User: A glutamine on one of the target's helices has both a tryptophan and a tyrosine from a 70-residue minibinder resting against it. The target is a putative beta-lactamase-inhibitor-like PepSY-like domain-containing protein from Flavobacteriaceae.

Target sequence: MKTKIFLAIALLIAAISASAQKKIEVTELPKPAQEFLKKHFSHTLIEKAQKDPEHGEKGYEVKLKDGTEVEFWKDGSYREVDGGDKPIPTDFIPDNIKAYVAKNHPNEKITHIDYGHKDLDVDLTNKIDLEFTKDGKILKDKKNNVKN

Starting binder: SEEETIREAKNGAAQYFRTQKAEGKAVTEDELVDMAIWYFANVAGEPLSQAEKEELARIFRPLLAPRLAE

Predicted starting complex, target first:
């Protein structure tokens, strides 16, 4: 009896918290975000979308059914694509970043790209974290002892 | 239902077109139909076979074509 009551209360609290998050429909995303998802992630479907003010930018967070997470700025341009341990599509990644990875990490694939304030973070299948300027120049590659 | 899903996808595509037009961007009939099919798949929550996409294209094209004449 007591265990069922606690579980019911926990489920109710979780449901209230989920309802308090501002979930949105696909059609409510900015048009550039919708186009990005359709173009690059047509192999999967949207699990959920929500407004995400976490970084103070009133952006958008999207979770795909394949486990990929995509974060957008408020204007709908992508800020982050996180495939977890799995490779992500690369057509939207700058060519010089792809060229660097192909040359210096030829057996690895990109799993995560994240646009910071000043730089880009790129994660690979071997868990190496790379940092680039927004122009695509390498700043940090611990595997190859690059630190600029 | 399928009918409700078609209506939601059509309405989503119509809104997409209005946004593009307000920004001065052209949208072809094929692009608009493809967008509606994408909305349909996301509303339905399931991937679509090629045959299902072709059937939906036949359904959406006459529903969306009048908006392109505006």

What surrounds that glutamine?

Expert: The structures here are computed, so every effect on binding is a prediction and not a measurement. The glutamine is target Gln34, and the aromatics are Trp38 and Tyr39 on binder helix 2. Further along that helix, Asn42 meets target Ile46 in a loop. On binder helix 1, Tyr16 lies against target Lys31 and Glu35.

User: The first trial is p.Tyr39Phe in the binder. What happens?

Expert: Predicted affinity is lower. Tyr39 rests on target Thr27 and Gln34 and hydrogen-bonds to the latter. Without the hydroxyl, the model cannot place the binder reliably, which suggests that the bond helps position the starting design.

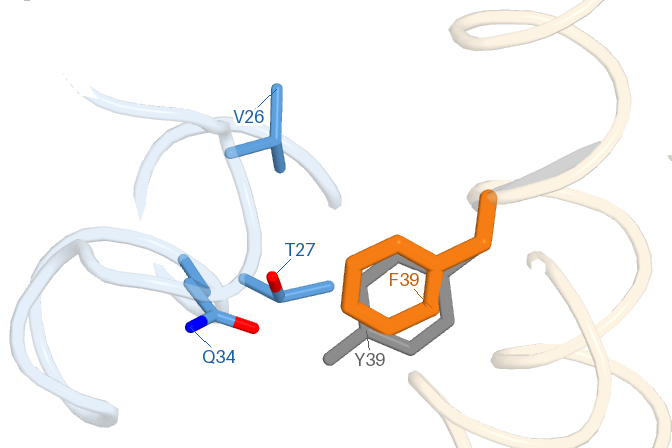
The p.Tyr39Phe variant laid onto the earlier pose, with the old side chain gray, the new one orange, and target Val26, Thr27 and Gln34 blue. Only one of the repeated predictions is pictured each time, with dashes for its possible hydrogen bonds; the text counts only contacts that most of the models share.

User: What about p.Glu23Lys, on helix 1?

Expert: This variant is less likely to bind, by the model. Glu23 has no consistent target contact, yet reversing its charge leaves the pose uncertain. Repulsion from target Lys31 is a plausible cause.

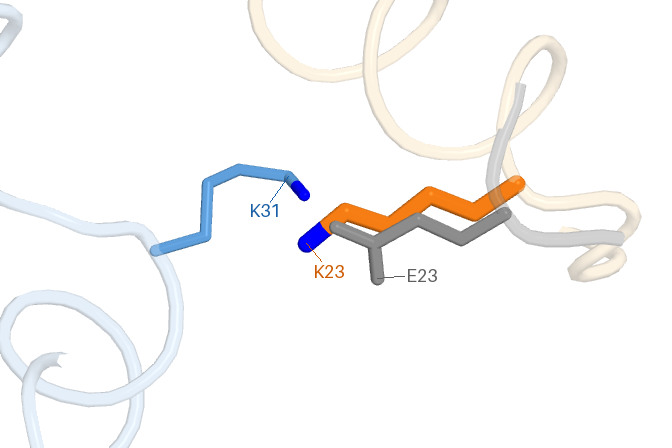
Binder p.Glu23Lys, shown with target Lys31.

User: And p.Glu23Asp?

Expert: It is predicted to be neutral, so the start remains the incumbent, the best design so far. Neither acid holds a lasting contact. Taken with the lysine result, this suggests that charge matters more here than length.

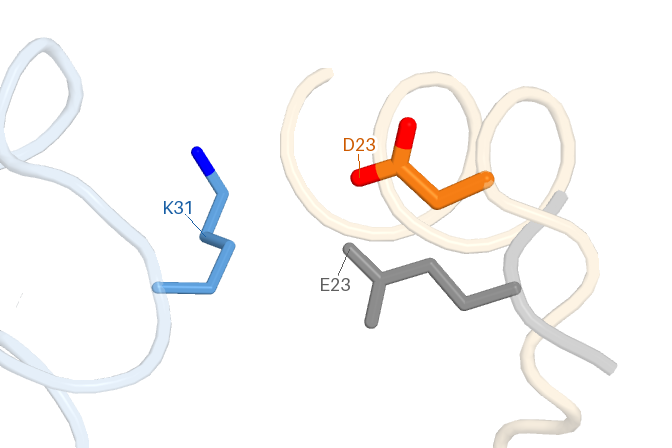
Binder p.Glu23Asp, shown with target Lys31.

User: How does p.Val43Leu on helix 2 fare?

Expert: Predicted affinity is much higher, and this becomes the incumbent. Valine makes no dependable contact, whereas the longer leucine just reaches target Glu25 and Val26. The binder also shifts, bringing its Asn42 against Val26. Since leucine's own contact is light, the gain may owe much to that repositioning.

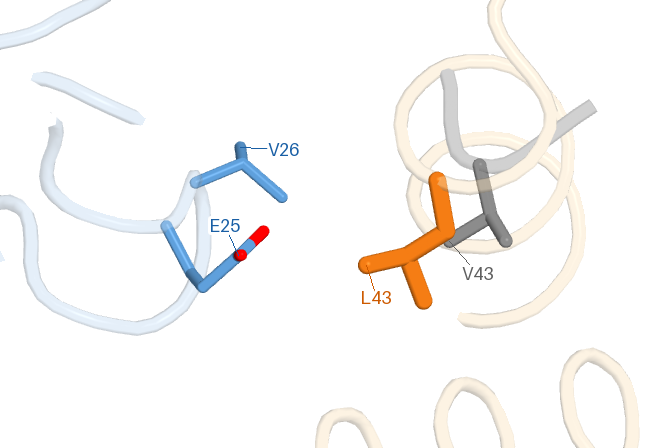
Binder p.Val43Leu beside target Glu25 and Val26.

User: With Leu43 carried forward, what does p.Asp34Val do?

Expert: The mutation is predicted to be severely damaging. At this helix 2 position, aspartate and valine both only graze target Lys38, so the contacts do not explain the drop. A longer-range attraction between acid and lysine may be lost.

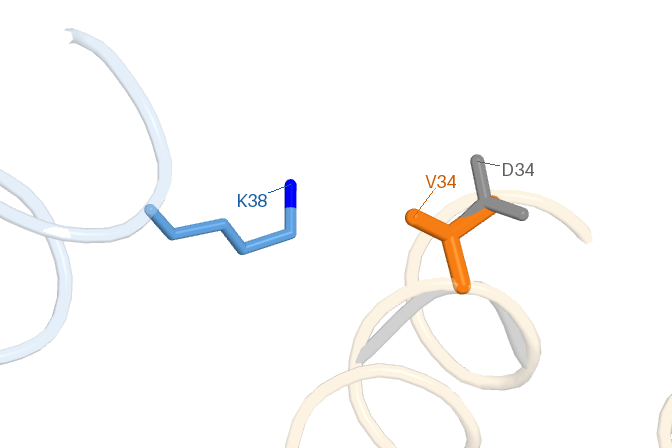
Binder p.Asp34Val and target Lys38, with the old binder laid onto the new pose.

User: What comes of p.Asn42Tyr?

Expert: By the model, the binder is far less likely to bind. Asn42 fits against target Val26 and Ile46 and hydrogen-bonds to the Ile46 backbone. With tyrosine, no trustworthy pose emerges. The bulky ring probably cannot fit there and reproduce the amide's bond.

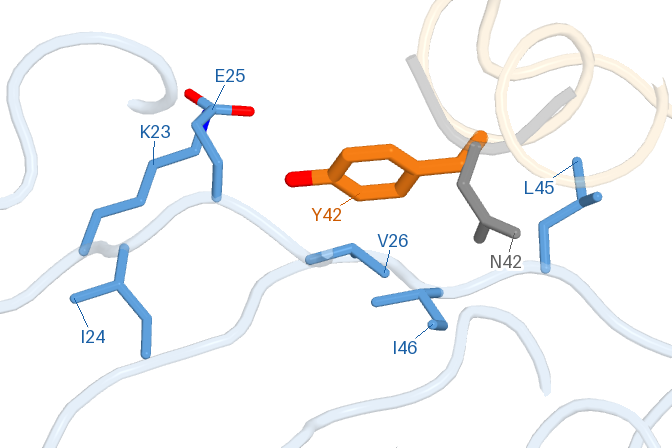
Binder p.Asn42Tyr among target residues including Val26, Leu45 and Ile46.

User: And its neighbor, p.Ala41Leu?

Expert: Predicted affinity is much lower. Like alanine, leucine merely brushes target Leu45, and the binder moves. The extra bulk may disturb how helix 2 sits without adding useful packing.

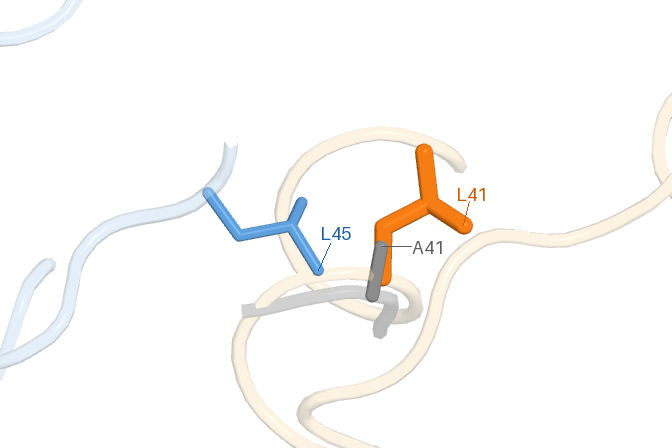
Binder p.Ala41Leu next to target Leu45.

User: How does p.Asp34His compare with the incumbent?

Expert: It is predicted to be strongly deleterious. Histidine keeps only aspartate's faint contact with target Lys38, and binder Asn42 comes away from target Val26. Histidine and valine both remove a negative charge, which supports an electrostatic role for Asp34.

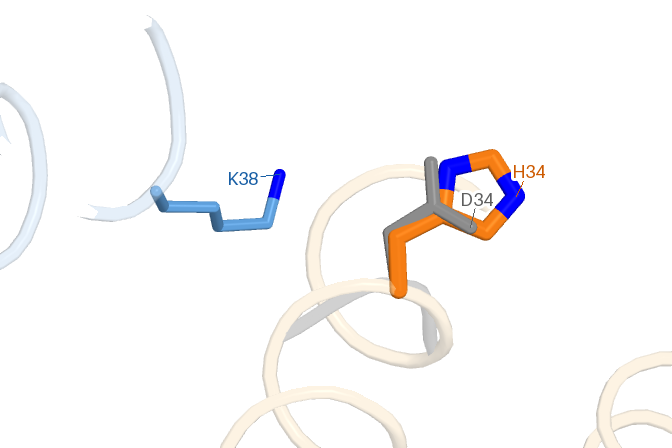
Binder p.Asp34His and target Lys38, with the old binder laid onto the new pose.

User: What is the effect of p.Trp38Ser?

Expert: Predicted affinity is far lower. The tryptophan spreads across target Val26, Gln34, Leu37, Lys38 and Ile46, while the serine variant cannot be placed with confidence. A small polar side chain presumably leaves this largely nonpolar surface uncovered.

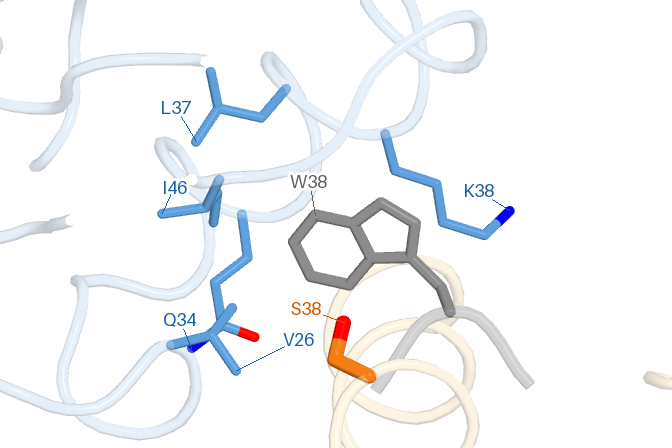
The p.Trp38Ser variant laid onto the earlier pose, with target Val26, Gln34, Leu37, Lys38 and Ile46.

User: Back on helix 1, what about p.Gln20Ser?

Expert: It is predicted to be beneficial, and Ser20 joins Leu43 in the incumbent. Glutamine hydrogen-bonds to target Glu35, whereas serine bonds to target Lys31. In the shifted pose, binder Glu23 gains a salt bridge to Lys31. These gains seem to outweigh two costs: binder Lys25 approaches that same positive charge, and binder Asn42 loses its packing with target Val26.

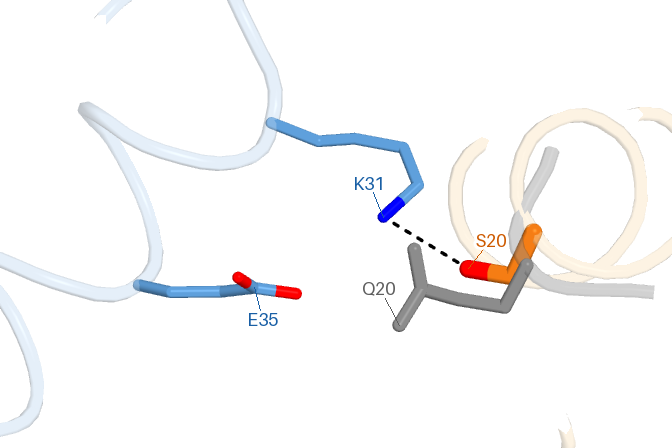
Binder p.Gln20Ser with target Lys31 and Glu35.

User: On that background, how does p.Ala41Val do?

Expert: The model makes it less likely to bind. Valine settles against target Leu45, which alanine hardly reaches, so the contacts do not account for the loss. More packing does not guarantee a better prediction.

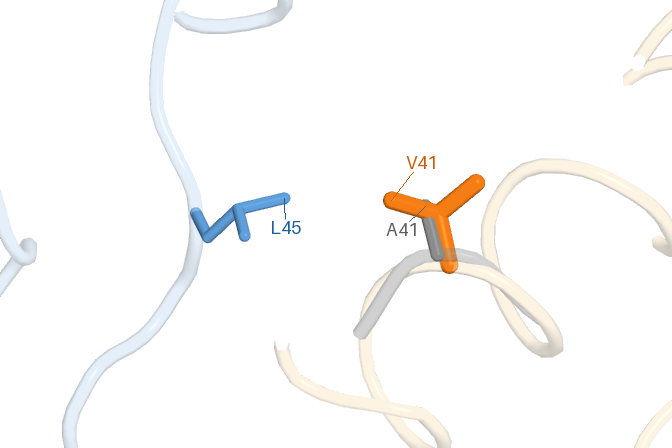
Binder p.Ala41Val next to target Leu45.

User: What does p.Asn42Gln give?

Expert: Predicted affinity is about the same, and Asn42 stays. Glutamine preserves the packing and backbone hydrogen bond at target Ile46, and adds contact with Val26 and Leu45. Given the tyrosine result, a slim side chain with an amide seems to be what counts.

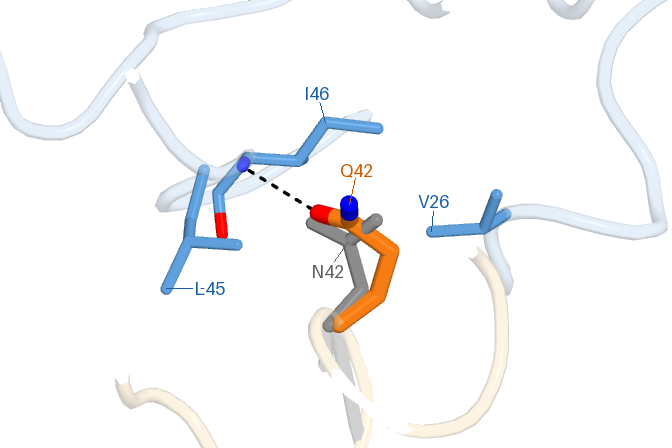
Binder p.Asn42Gln with target Val26, Leu45 and Ile46.

User: And p.Ser20Glu?

Expert: That is predicted to be highly damaging. In place of serine's hydrogen bond, glutamate lies along target Lys31 and forms a salt bridge with it, but it also comes close to target Glu35. Repulsion between the acids probably outweighs the bridge, a conflict that uncharged serine and glutamine avoid.

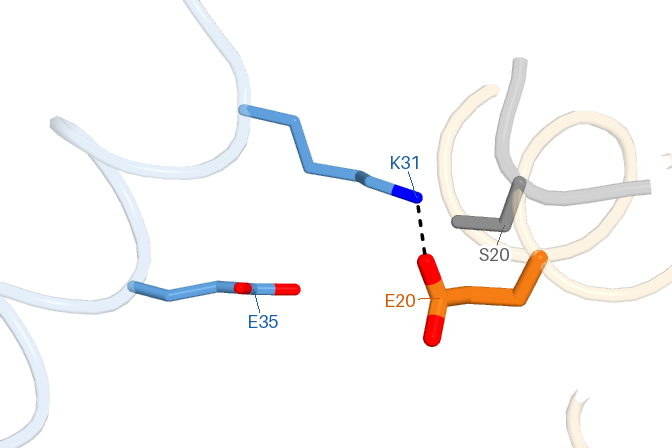
Binder p.Ser20Glu with target Lys31 and Glu35.

User: What does p.Tyr39Phe do now, alongside Ser20 and Leu43?

Expert: Here it is predicted to be advantageous, and the incumbent takes on Phe39. Tyrosine lies on target Val26 and Thr27 and hydrogen-bonds to Gln34, while phenylalanine packs against each of them. The pose adjusts, pressing binder Leu43 onto target Glu25 and Val26 and returning binder Asn42 to Val26. Meanwhile, binder Ser20 loses its bond to target Lys31, and binder Trp38 leaves target Ile46.

The same mutation lowers predicted affinity in the starting design, so its effect depends on context. Leu43, Ser20 or both may permit a pose that no longer needs the hydroxyl, but no variant separates their roles in this.

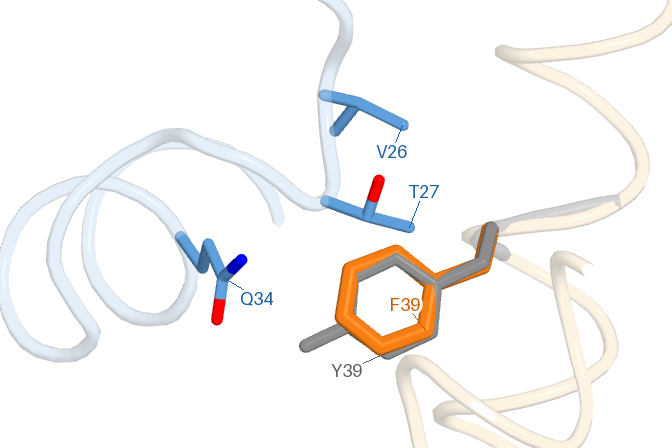
Binder p.Tyr39Phe with target Val26, Thr27 and Gln34, the old binder laid onto the new pose.

User: With Phe39 kept, how does p.Ala41Lys fare?

Expert: It is predicted to be tolerated, with no clear gain, so Ala41 remains. Where alanine skims target Leu45, lysine lies against it and hydrogen-bonds to the backbone of target Ser42. Size alone therefore seems not to explain the leucine and valine results. A flexible chain with a polar tip may suit this spot better than a branched hydrophobic one, although the backgrounds differ.

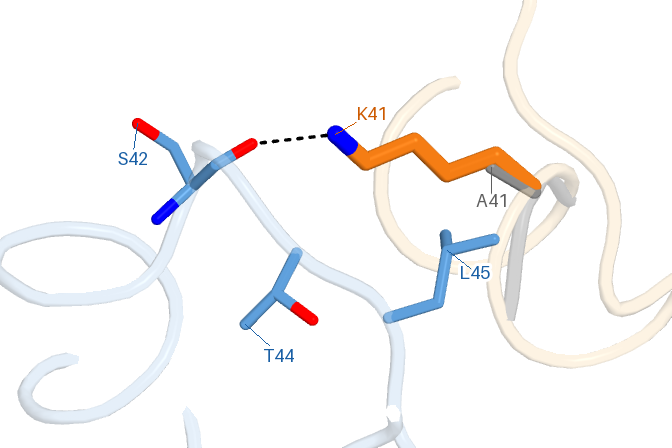
Binder p.Ala41Lys with target Ser42, Thr44 and Leu45.

User: What about p.Met35Asn, also on helix 2?

Expert: The variant is much less likely to bind, by the model. Methionine stretches over target Gln34 and Lys38. Asparagine instead hydrogen-bonds to Lys38, and as the pose changes, binder Ser20 regains its bond to target Lys31. Those bonds, which must compete with water, apparently cannot replace methionine's packing.

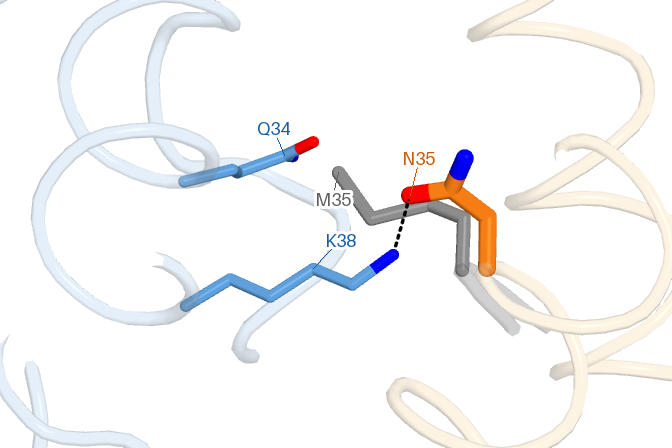
Binder p.Met35Asn with target Gln34 and Lys38.

User: What happens with p.Glu8Thr, early in helix 1?

Expert: Predicted affinity is essentially unchanged, and the incumbent stands. Either residue makes only glancing contact with target Thr27, so this position appears peripheral.

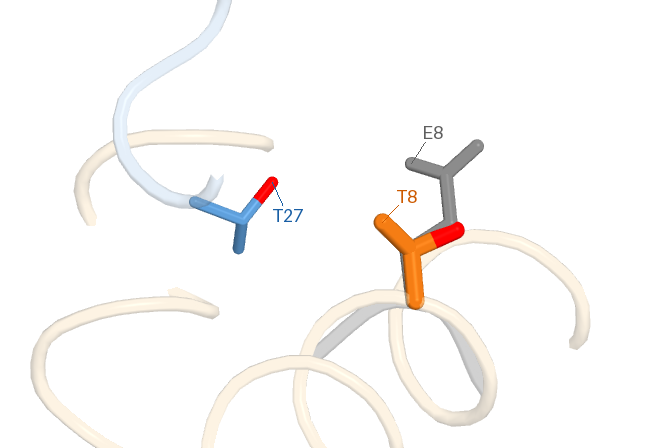
Binder p.Glu8Thr near target Thr27.

User: And p.Thr19Asp, on the same helix?

Expert: The mutation is predicted to be neutral and is not kept. Threonine leans on target Lys31, while aspartate scarcely touches it and forms no salt bridge. The packing may matter little, or general charge attraction may offset its loss.

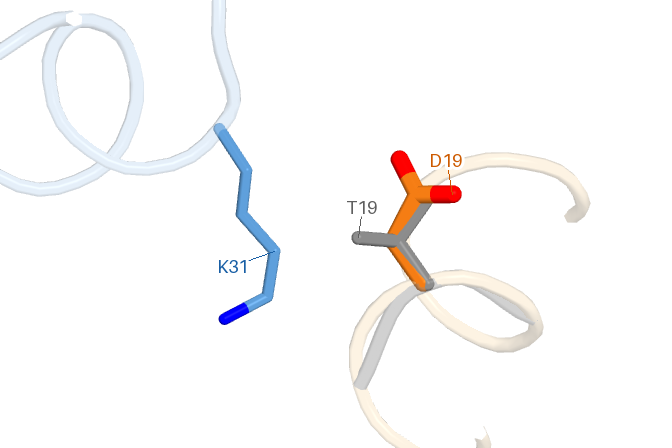
Binder p.Thr19Asp near target Lys31.

User: Which design ranks highest overall?

Expert: The one carrying p.Gln20Ser + p.Tyr39Phe + p.Val43Leu. Its predicted affinity is far higher than the start's, and its interface is modeled with confidence.

Final binder: SEEETIREAKNGAAQYFRTSKAEGKAVTEDELVDMAIWFFANLAGEPLSQAEKEELARIFRPLLAPRLAE

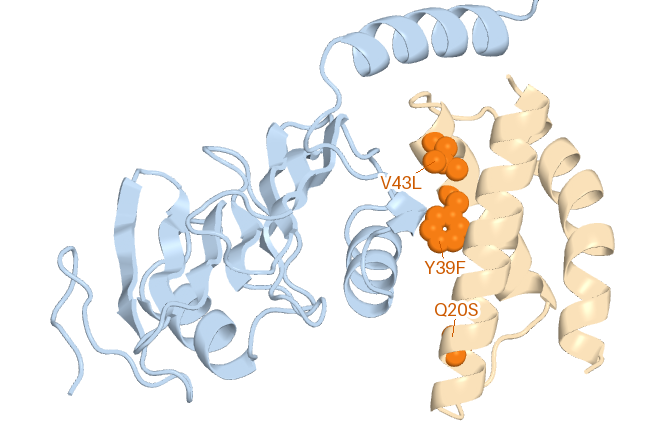
The whole final complex, with the target pale blue, the binder pale orange, and the side chains that differ from the start as orange spheres.

User: What does this target want from a binder?

Expert: The predictions favor a mostly hydrophobic face on binder helix 2. That means a large aromatic, Trp38, over target Val26, Gln34, Leu37 and Lys38, with a long nonpolar Met35 beside it and Leu43 reaching target Glu25 and Val26. At binder position 39, phenylalanine is preferred with Ser20 and Leu43 present, and tyrosine in the starting context.

Polar contacts border that face. An amide at binder position 42, asparagine or glutamine, bonds to the backbone of target Ile46. Binder Tyr16 bonds to target Glu35, and the backbone of binder Gly45 to target Lys65, though no trial varies either. The predictions also favor an acid at binder position 23 near target Lys31, aspartate at binder position 34 near target Lys38, and a small uncharged serine at binder position 20.

In the binder, they argue against glutamate at 20, lysine at 23, losing the acid at 34, short polar residues at 35 or 38, branched hydrophobic residues at 41, where alanine suffices, and a bulky ring at 42.